The target is [ribosomal protein bS18]-alanine N-acetyltransferase from Shewanella.

Target sequence: MPMTLTLKTLSKEDAPKLHELESACHSFPMSLSNLETCFGRFYHVIGLFDDEEMLGFSILHQLFEDATLMDICVRPDAQGQGLGKRLTEALIELAATQGAERMMLEVRASNERAIALYRQMGFEQVGMRANYYQLEQGKEDAILMERLF

Starting nanobody, numbered sequentially along the chain: QVQLVESGGGSVQAGGSLRLSCAASGNTSSLLWMGWFRQGPGKEREGVASILRKVGLIYYTDSVKGRFTISQDNAKNTIYLQMNSLKPEDTAMYFCAGITRKNAIWDDPSSYDYWGRGTQVTVSS

Folding the sequences together gives this model.
């Protein structure tokens, strides 16, 4: 059955729910207190819902022309249905209406599927941070990608 | 240019519901955001809800979350505001507004370059 999806902004009261999803999505999740800091003036937190059920979220930071995709999470049992693309598209469009000239993101080098999706959406690799992301054993590089508007 | 025409206002008892509509005409492809503002007696105009049309991203002011629902029908260039569980504090002139310019802040009236004439909503105790 097709889902009826709604994208809407979230507020600080939603932070505990975000932390639940964050913890389910990432091996090294952002803490609840760090997530709470993402409800400041320059941040936009977007939830993706099927009715009242949150399936994922994304976080944009934007200061004038400089936008950054700070985080994206799709609940594991909802992955593989294009929801990450939908969340990313929402941030790109929001940033464009707010005057962005560029959007940056960082992604694990091993995450080939996400990198391919970001390229499809107009992002290109512009750098790398060696040994940036934690692993259970060691660290892995971050790929820095940029989309120009 | 863009014209915005609201409808659906009226008088209801507290706890009741109303549905507002706003039809856009003219160069509607230039509209990035469409939304609702309201102005109560002796108050400044405030943002109620808005939608980023291309992707369907929705914003609400805190006082209406859970009670009001904004939606759009892009084929008709129309947005709606379903207002449930109405309170006397919701009494106001409700305005449809649109943004065609960049550097938009969804609840800042100065971001909106097109405005409807408004439709009155009155909620009695």
């Amino acid at each position: 059955m097709p889902m009826t999806l709604t994208l809407k902004t979230l507020s600080k009261e939603d932070a505990p729910k975000l932390h639940e999803l964050e913890s389910a999505c990432h091996s090294f999740p952002m803490s609840l207190s760090n997530l709470e800091t993402c409800f400041g003036r320059f941040y936009h937190v977007i939830g993706l819902f099927d009715d009242e059920e949150m399936l994922g979220f994304s976080i944009l930071h934007q200061l004038f022309e400089d936008a950054t995709l700070m985080d994206i999470c799709v609940r594991p049992d909802a992955q593989g249905q294009g929801l990450g693309k939908r969340l990313t598209e929402a941030l790109i469009e929001l940033a464009a209406t707010q005057g962005a000239e560029r959007m940056m993101l960082e992604v694990r080098a091993s995450n080939e599927r996400a990198i391919a999706l970001y390229r499809q959406m107009g992002f290109e690799q512009v750098g790398m941070r060696a040994n940036y992301y934690q692993l259970e054993q060691g660290k892995e590089d971050a790929i820095l990608m940029e989309r120009l508007f | 240019q863009v014209q915005l025409v609201e409808s659906g206002g009226g008088s209801v008892q507290a706890g009741g519901s109303l549905r507002l509509s706003c039809a856009a005409s003219g160069n509607t492809s230039s509209l990035l955001w469409m939304g609702w503002f309201r102005q109560g007696p002796g108050k400044e105009r405030e943002g109620v809800a808005s939608i980023l049309r291309k992707v369907g991203l929705i914003y609400y002011t805190d006082s209406v979350k859970g009670r009001f629902t904004i939606s759009q029908d892009n084929a008709k260039n129309t947005i709606y505001l379903q207002m449930n569980s109405l309170k006397p504090e919701d009494t106001a002139m409700y305005f449809c507004a649109g943004i065609t310019r960049k550097n938009a802040i969804w609840d800042d009236p100065s971001s909106y370059d097109y405005w409807g004439r408004g439709t009155q909503v009155t909620v009695s105790s």

All structures and binding effects described here were computed, and none was measured.

The first candidate, L57Q/Y59L in the binder's CDR2, was predicted to be very harmful. In the starting design, which served as the parent, Leu57 nestled among the target's Leu7, Lys8, Ile46 and Leu94, while Tyr59 rested on target Thr9 and hydrogen-bonded to His44. The candidate could not be placed reliably on the target. Polar glutamine would plausibly suit that greasy patch poorly, and leucine lacks tyrosine's hydroxyl, but either mutation could have been responsible.

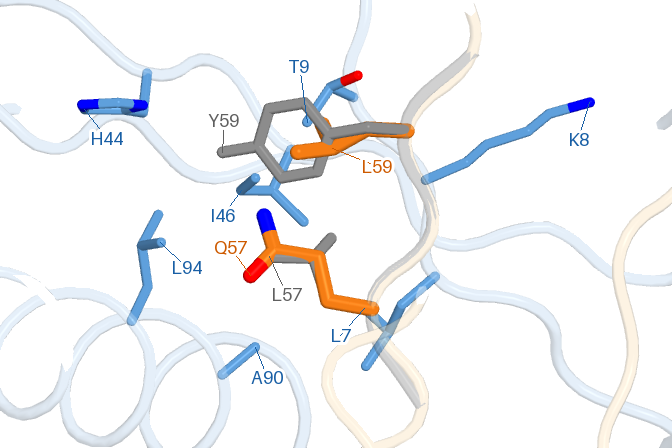
L57Q/Y59L laid onto the parent's pose near target Leu7, Thr9, His44, Ile46 and Leu94, with old side chains in gray, new ones in orange and target residues in blue. Each close-up shows one of several predicted models, with close polar atoms joined by dashes; the text counts only contacts that most of the models share.

With L57M/K102Y, computed binding went down sharply. Met57 still reached the target's Leu7, Ile46 and Leu94, but both it and binder Ile58 lost their packing against Lys8. In CDR3, Tyr102 settled against target Ala96 and Thr97, which lysine had only grazed. That added contact did not rescue the pair, and the loosening along the target's strand may have mattered more.

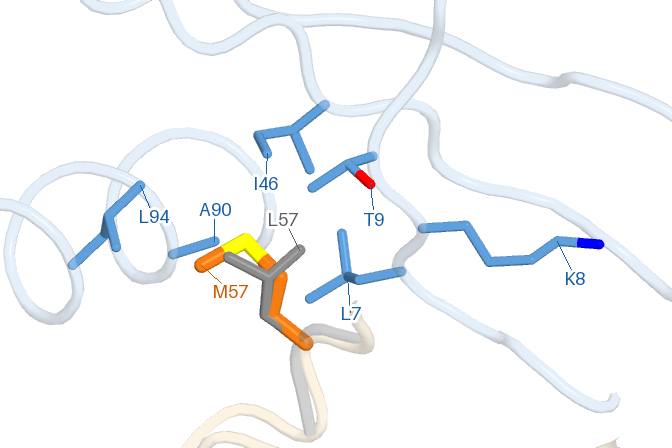
L57M beside target Leu7, Lys8, Ile46 and Leu94.

G56S/L57F, both in CDR2, was predicted to be severely damaging. Binder Gly56 had only brushed target Leu7, whereas Leu57 had sat within the hydrophobic patch, and no dependable complex emerged once they were replaced. Phenylalanine is hydrophobic too, but its broad, rigid ring may not have fitted where leucine did.

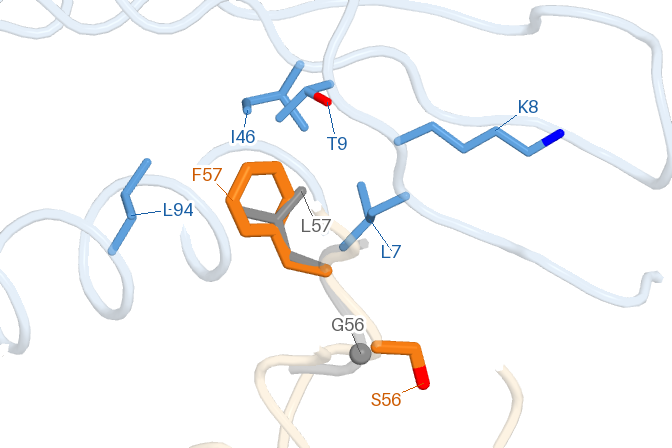
G56S/L57F near target Leu7, Lys8, Ile46 and Leu94.

Computed binding also fell steeply for the CDR2 pair L52H/G56L. The parent's Leu52 lay against Glu93 and Leu94 on a target helix, and the candidate's placement was too uncertain to read contacts from. Histidine may have been too polar next to target Leu94, or leucine awkward in a loop position that had held flexible glycine.

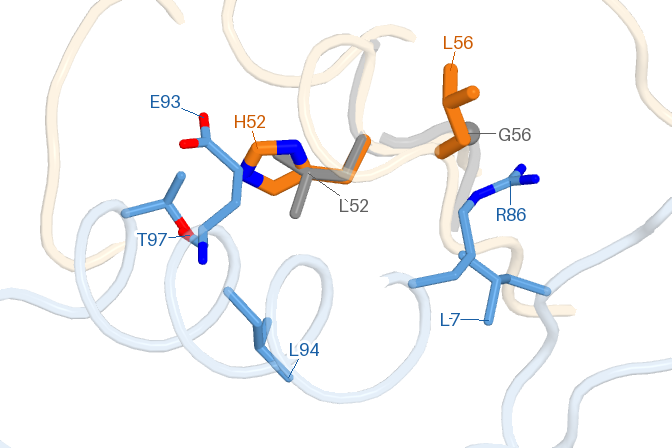
L52H/G56L laid onto the parent's pose near target Leu7, Glu93, Leu94 and Thr97.

The next candidate, L32V/K102N, was predicted to be harmful, though less drastically. In CDR1, Leu32 had leaned on target Thr97, and the shorter valine only skimmed Thr97 and Glu93. Binder Asn102 stayed as marginal to target Ala96 and Thr97 as lysine had been. Lost reach at position 32 was therefore the more apparent explanation, although it was not tested alone.

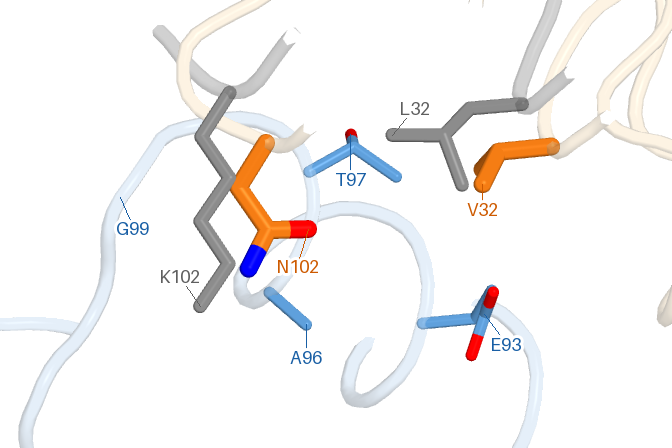
L32V/K102N near target Glu93, Ala96 and Thr97.

I58L, in CDR2, was predicted to be helpful. Binder Ile58 formed backbone-to-backbone hydrogen bonds with target Leu7 and Thr9, as neighbouring strands do in a sheet, and its side chain lay against Lys8. Leucine kept all of this and also reached target Thr6. Moving the branch one carbon farther from the backbone apparently let a side chain of the same size cover more of the strand. This candidate became the parent.

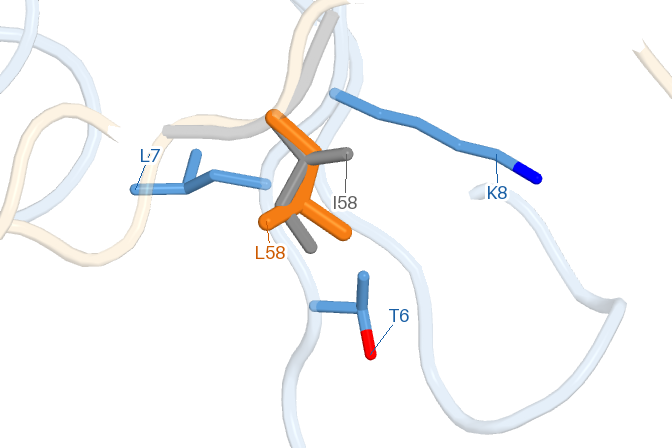
I58L beside target Thr6, Leu7 and Lys8.

W33I, in CDR1, was predicted to be tolerated, with essentially no change. Trp33 had touched target Leu94 and hydrogen-bonded to Thr97, while isoleucine made no lasting contact. Elsewhere, binder Leu57 traded target Leu94 for Thr9, and binder Tyr59 lost its hydrogen bond to His44. That so much could go at no evident cost suggested that these hydrogen bonds were dispensable. The parent was kept.

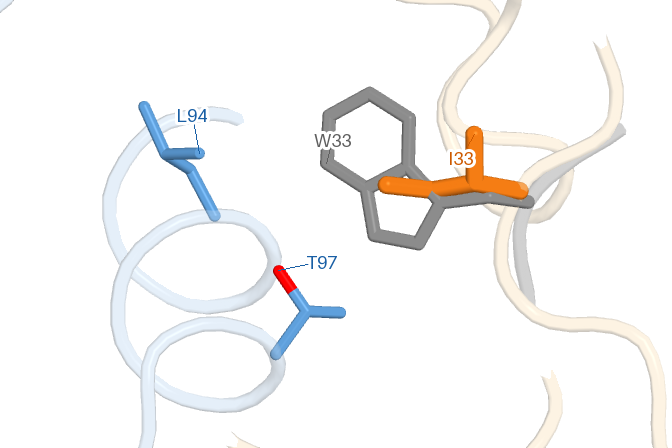
W33I near target Leu94 and Thr97.

For L57V/A104L, computed binding went far down. Binder Val57 held on to target Leu7 and Ile46 but fell short of Lys8 and Leu94. In CDR3, Ala104 had shared a backbone hydrogen bond with target Thr97, and leucine there merely brushed Thr97 and Gln98. A new salt bridge from binder Lys54 to target Glu93 did not compensate. Valine was probably too short and leucine perhaps too bulky, but their costs could not be separated.

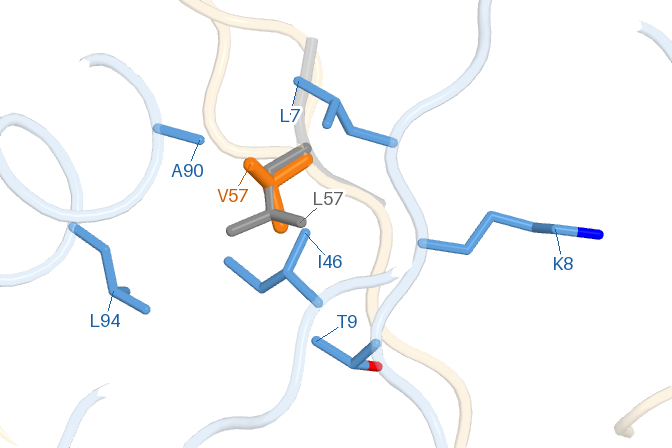
L57V beside target Leu7, Lys8, Ile46 and Leu94.

L32F/L52F was predicted to be highly damaging. These leucines, from CDR1 and CDR2, had covered neighbouring parts of the target helix, Leu32 at Thr97 and Leu52 at Glu93 and Leu94. With rings at both positions, modelling found no trustworthy arrangement, possibly because they crowded the same stretch of surface.

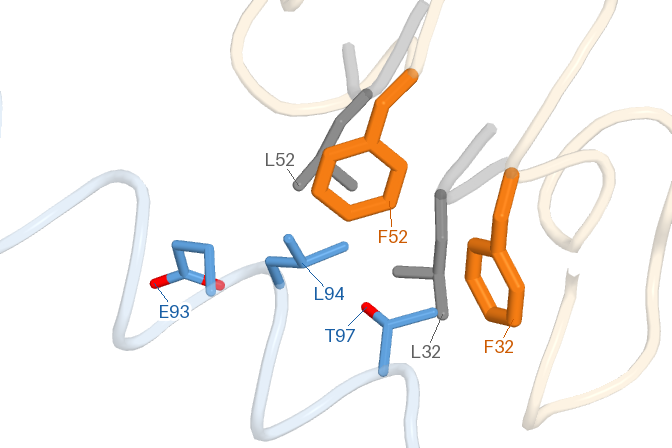
L32F/L52F near target Glu93, Leu94 and Thr97.

K102V/N103V, in CDR3, brought a large drop in computed binding. Binder Val103 preserved asparagine's backbone hydrogen bond to target Thr97, and Val102 made only glancing contact from Ala96 to Gly99. Binder Tyr59 lost its bond to target His44, but that had also happened harmlessly with W33I, so the contacts did not explain the result. Adjacent beta-branched residues may have strained the loop.

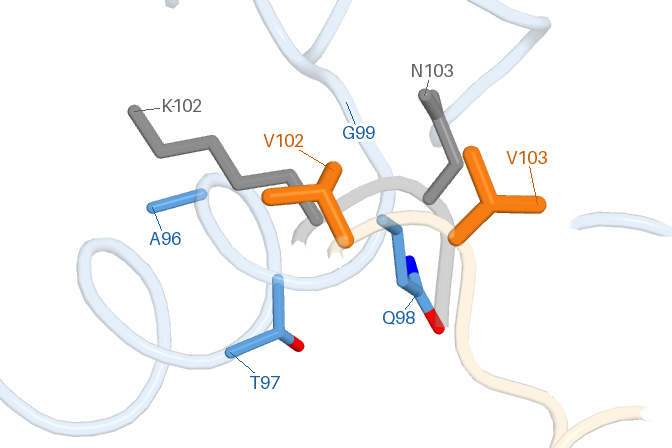
K102V/N103V near target Ala96, Thr97, Gln98 and Gly99.

R101K/N103K, in the same loop, was predicted to be advantageous. Neither arginine nor lysine at binder position 101 engaged the target consistently, and Lys103 made the same backbone hydrogen bond to target Thr97 as asparagine. The contacts again offered no explanation, and neither mutation could be credited alone. Both were carried forward in the new parent.

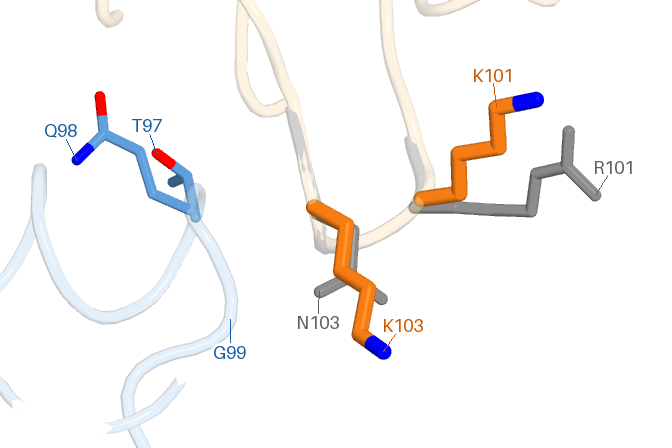
R101K/N103K near target Thr97, Gln98 and Gly99.

L57P was predicted to be very harmful on its own. Leucine's fit against target Leu7, Lys8, Ile46 and Leu94 gave way to a complex that could not be modelled with confidence. Proline lacks leucine's reach and also constrains the backbone, here directly beside the strand pairing made by binder Leu58, so it likely disturbed both features.

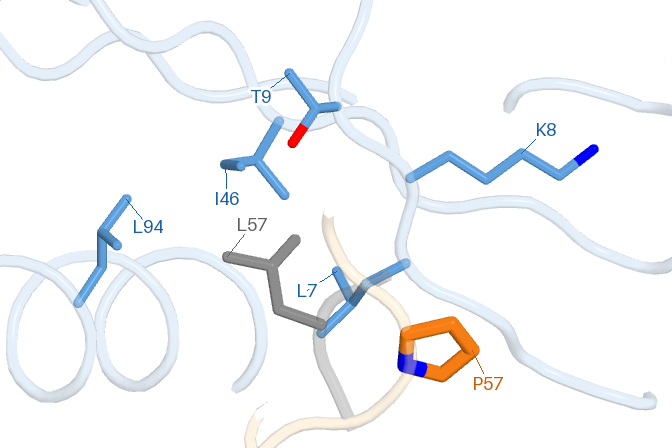
L57P beside target Leu7, Lys8, Ile46 and Leu94.

G56S alone was predicted to be harmless, leaving computed binding about level, and the parent stayed. Binder Ser56 grazed target Leu7 just as glycine had. Since this position accepted a small side chain, the earlier loss with G56S/L57F probably came from the phenylalanine, although the parent had changed in between.

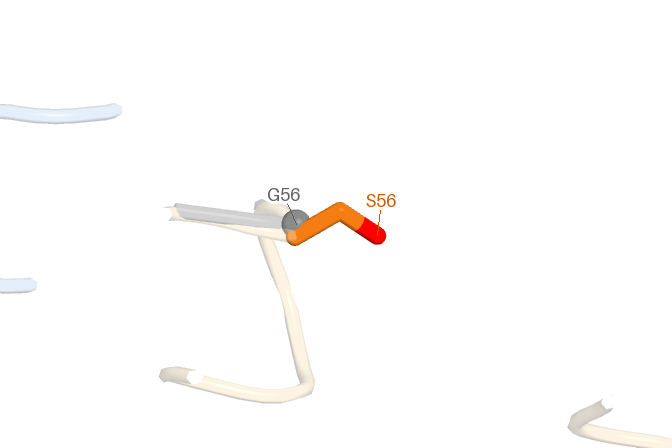
G56S, with no target residue close enough to be drawn.

With L57K/L58I, computed binding plunged. The parent's leucines had occupied the hydrophobic patch and paired with the target's strand, but the candidate had no credible placement. Isoleucine at binder position 58 had supported that pairing in the starting design, so lysine was the likelier cause. Its charge would be costly to bury among target Leu7, Ile46 and Leu94.

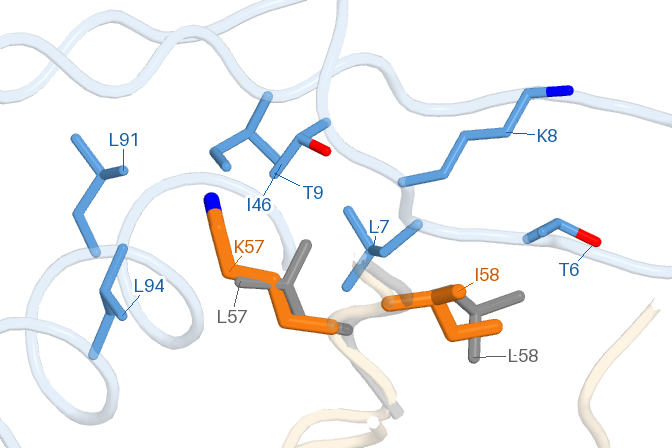
L57K/L58I laid onto the parent's pose near target Thr6, Leu7, Lys8, Ile46 and Leu94.

L52F/G56Y was predicted to be damaging. Binder Phe52 kept target Glu93 and Leu94 and extended to Thr97, while Tyr56 hardly met Leu7. Around them the interface shifted: binder Lys54 gained a salt bridge to target Glu93, Leu57 gained packing on Thr9, and Leu58 an extra hydrogen bond to it. However, binder Leu32 came away from target Thr97, Val55 from Ala90, and Leu57 from Lys8. The added bulk seemed to displace well-seated neighbours, though which ring did so remained open.

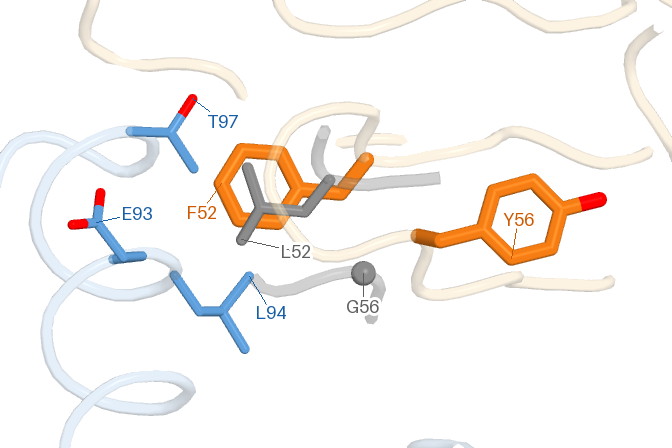
L52F/G56Y near target Glu93, Leu94 and Thr97.

With W33M/Y59M, computed binding went up. In this parent, Trp33 lay against target Leu94 and Thr97 and hydrogen-bonded to the latter, whereas Met33 kept only the packing on Thr97. Binder Met59 stayed on target Thr9 without tyrosine's hydrogen bond to His44. The contacts did not account for the gain, although flexible methionines may have settled more easily than large rings. The pair was adopted together.

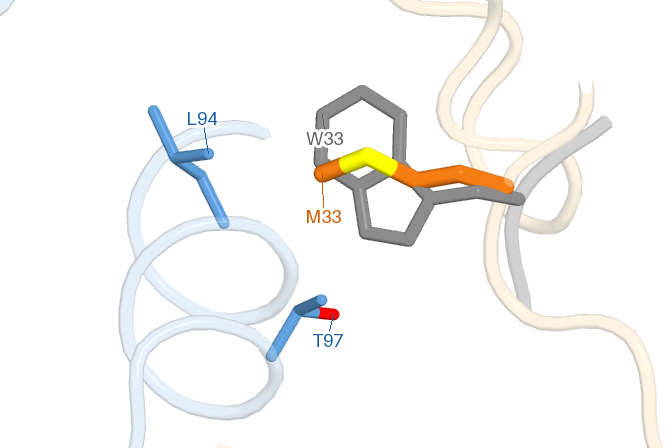
W33M near target Leu94 and Thr97.

That candidate was the best overall. It carried W33M/I58L/Y59M/R101K/N103K, had a confidently modelled interface, and was predicted to bind far better than the starting design.

Final sequence: QVQLVESGGGSVQAGGSLRLSCAASGNTSSLLMMGWFRQGPGKEREGVASILRKVGLLMYTDSVKGRFTISQDNAKNTIYLQMNSLKPEDTAMYFCAGITKKKAIWDDPSSYDYWGRGTQVTVSS

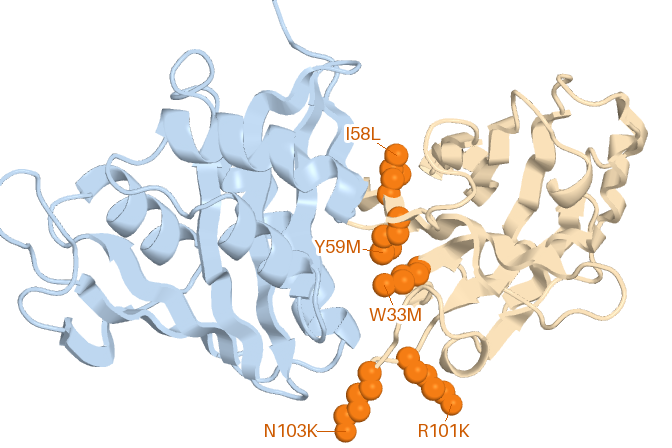
The whole final complex, with the target in pale blue, the binder in pale orange and the side chains that differ from the start as orange spheres.

Against this target, the predictions favored a CDR2 that paired with the strand from Thr6 to Thr9 and filled the hydrophobic patch beside it. Binder position 57 called for leucine, set among target Leu7, Lys8, Ile46 and Leu94. Every candidate that replaced it fared much worse, although only proline was tried alone. Position 58 supplied the backbone pairing and did better with leucine than isoleucine, while methionine served at 59. In the final model, framework Tyr60 also lay against target Lys8, and framework Lys65 formed a salt bridge with Asp14.

Along the target helix from Ala90 to Thr97, the predictions favored leucine at binder positions 32 and 52 and methionine at 33, with Lys54 and Val55, never varied, resting against Glu93. CDR3 held target Thr97 through the backbone of Lys103 and Ala104, and did best with lysines from 101 to 103. The things to avoid, judged mostly from paired mutations, were any departure from Leu57, rings at 52, a shorter or aromatic residue at 32, bulk at 56 or 104, and valines at 102 and 103. Extra salt bridges or hydrogen bonds did not raise computed binding in candidates that also lost this close packing.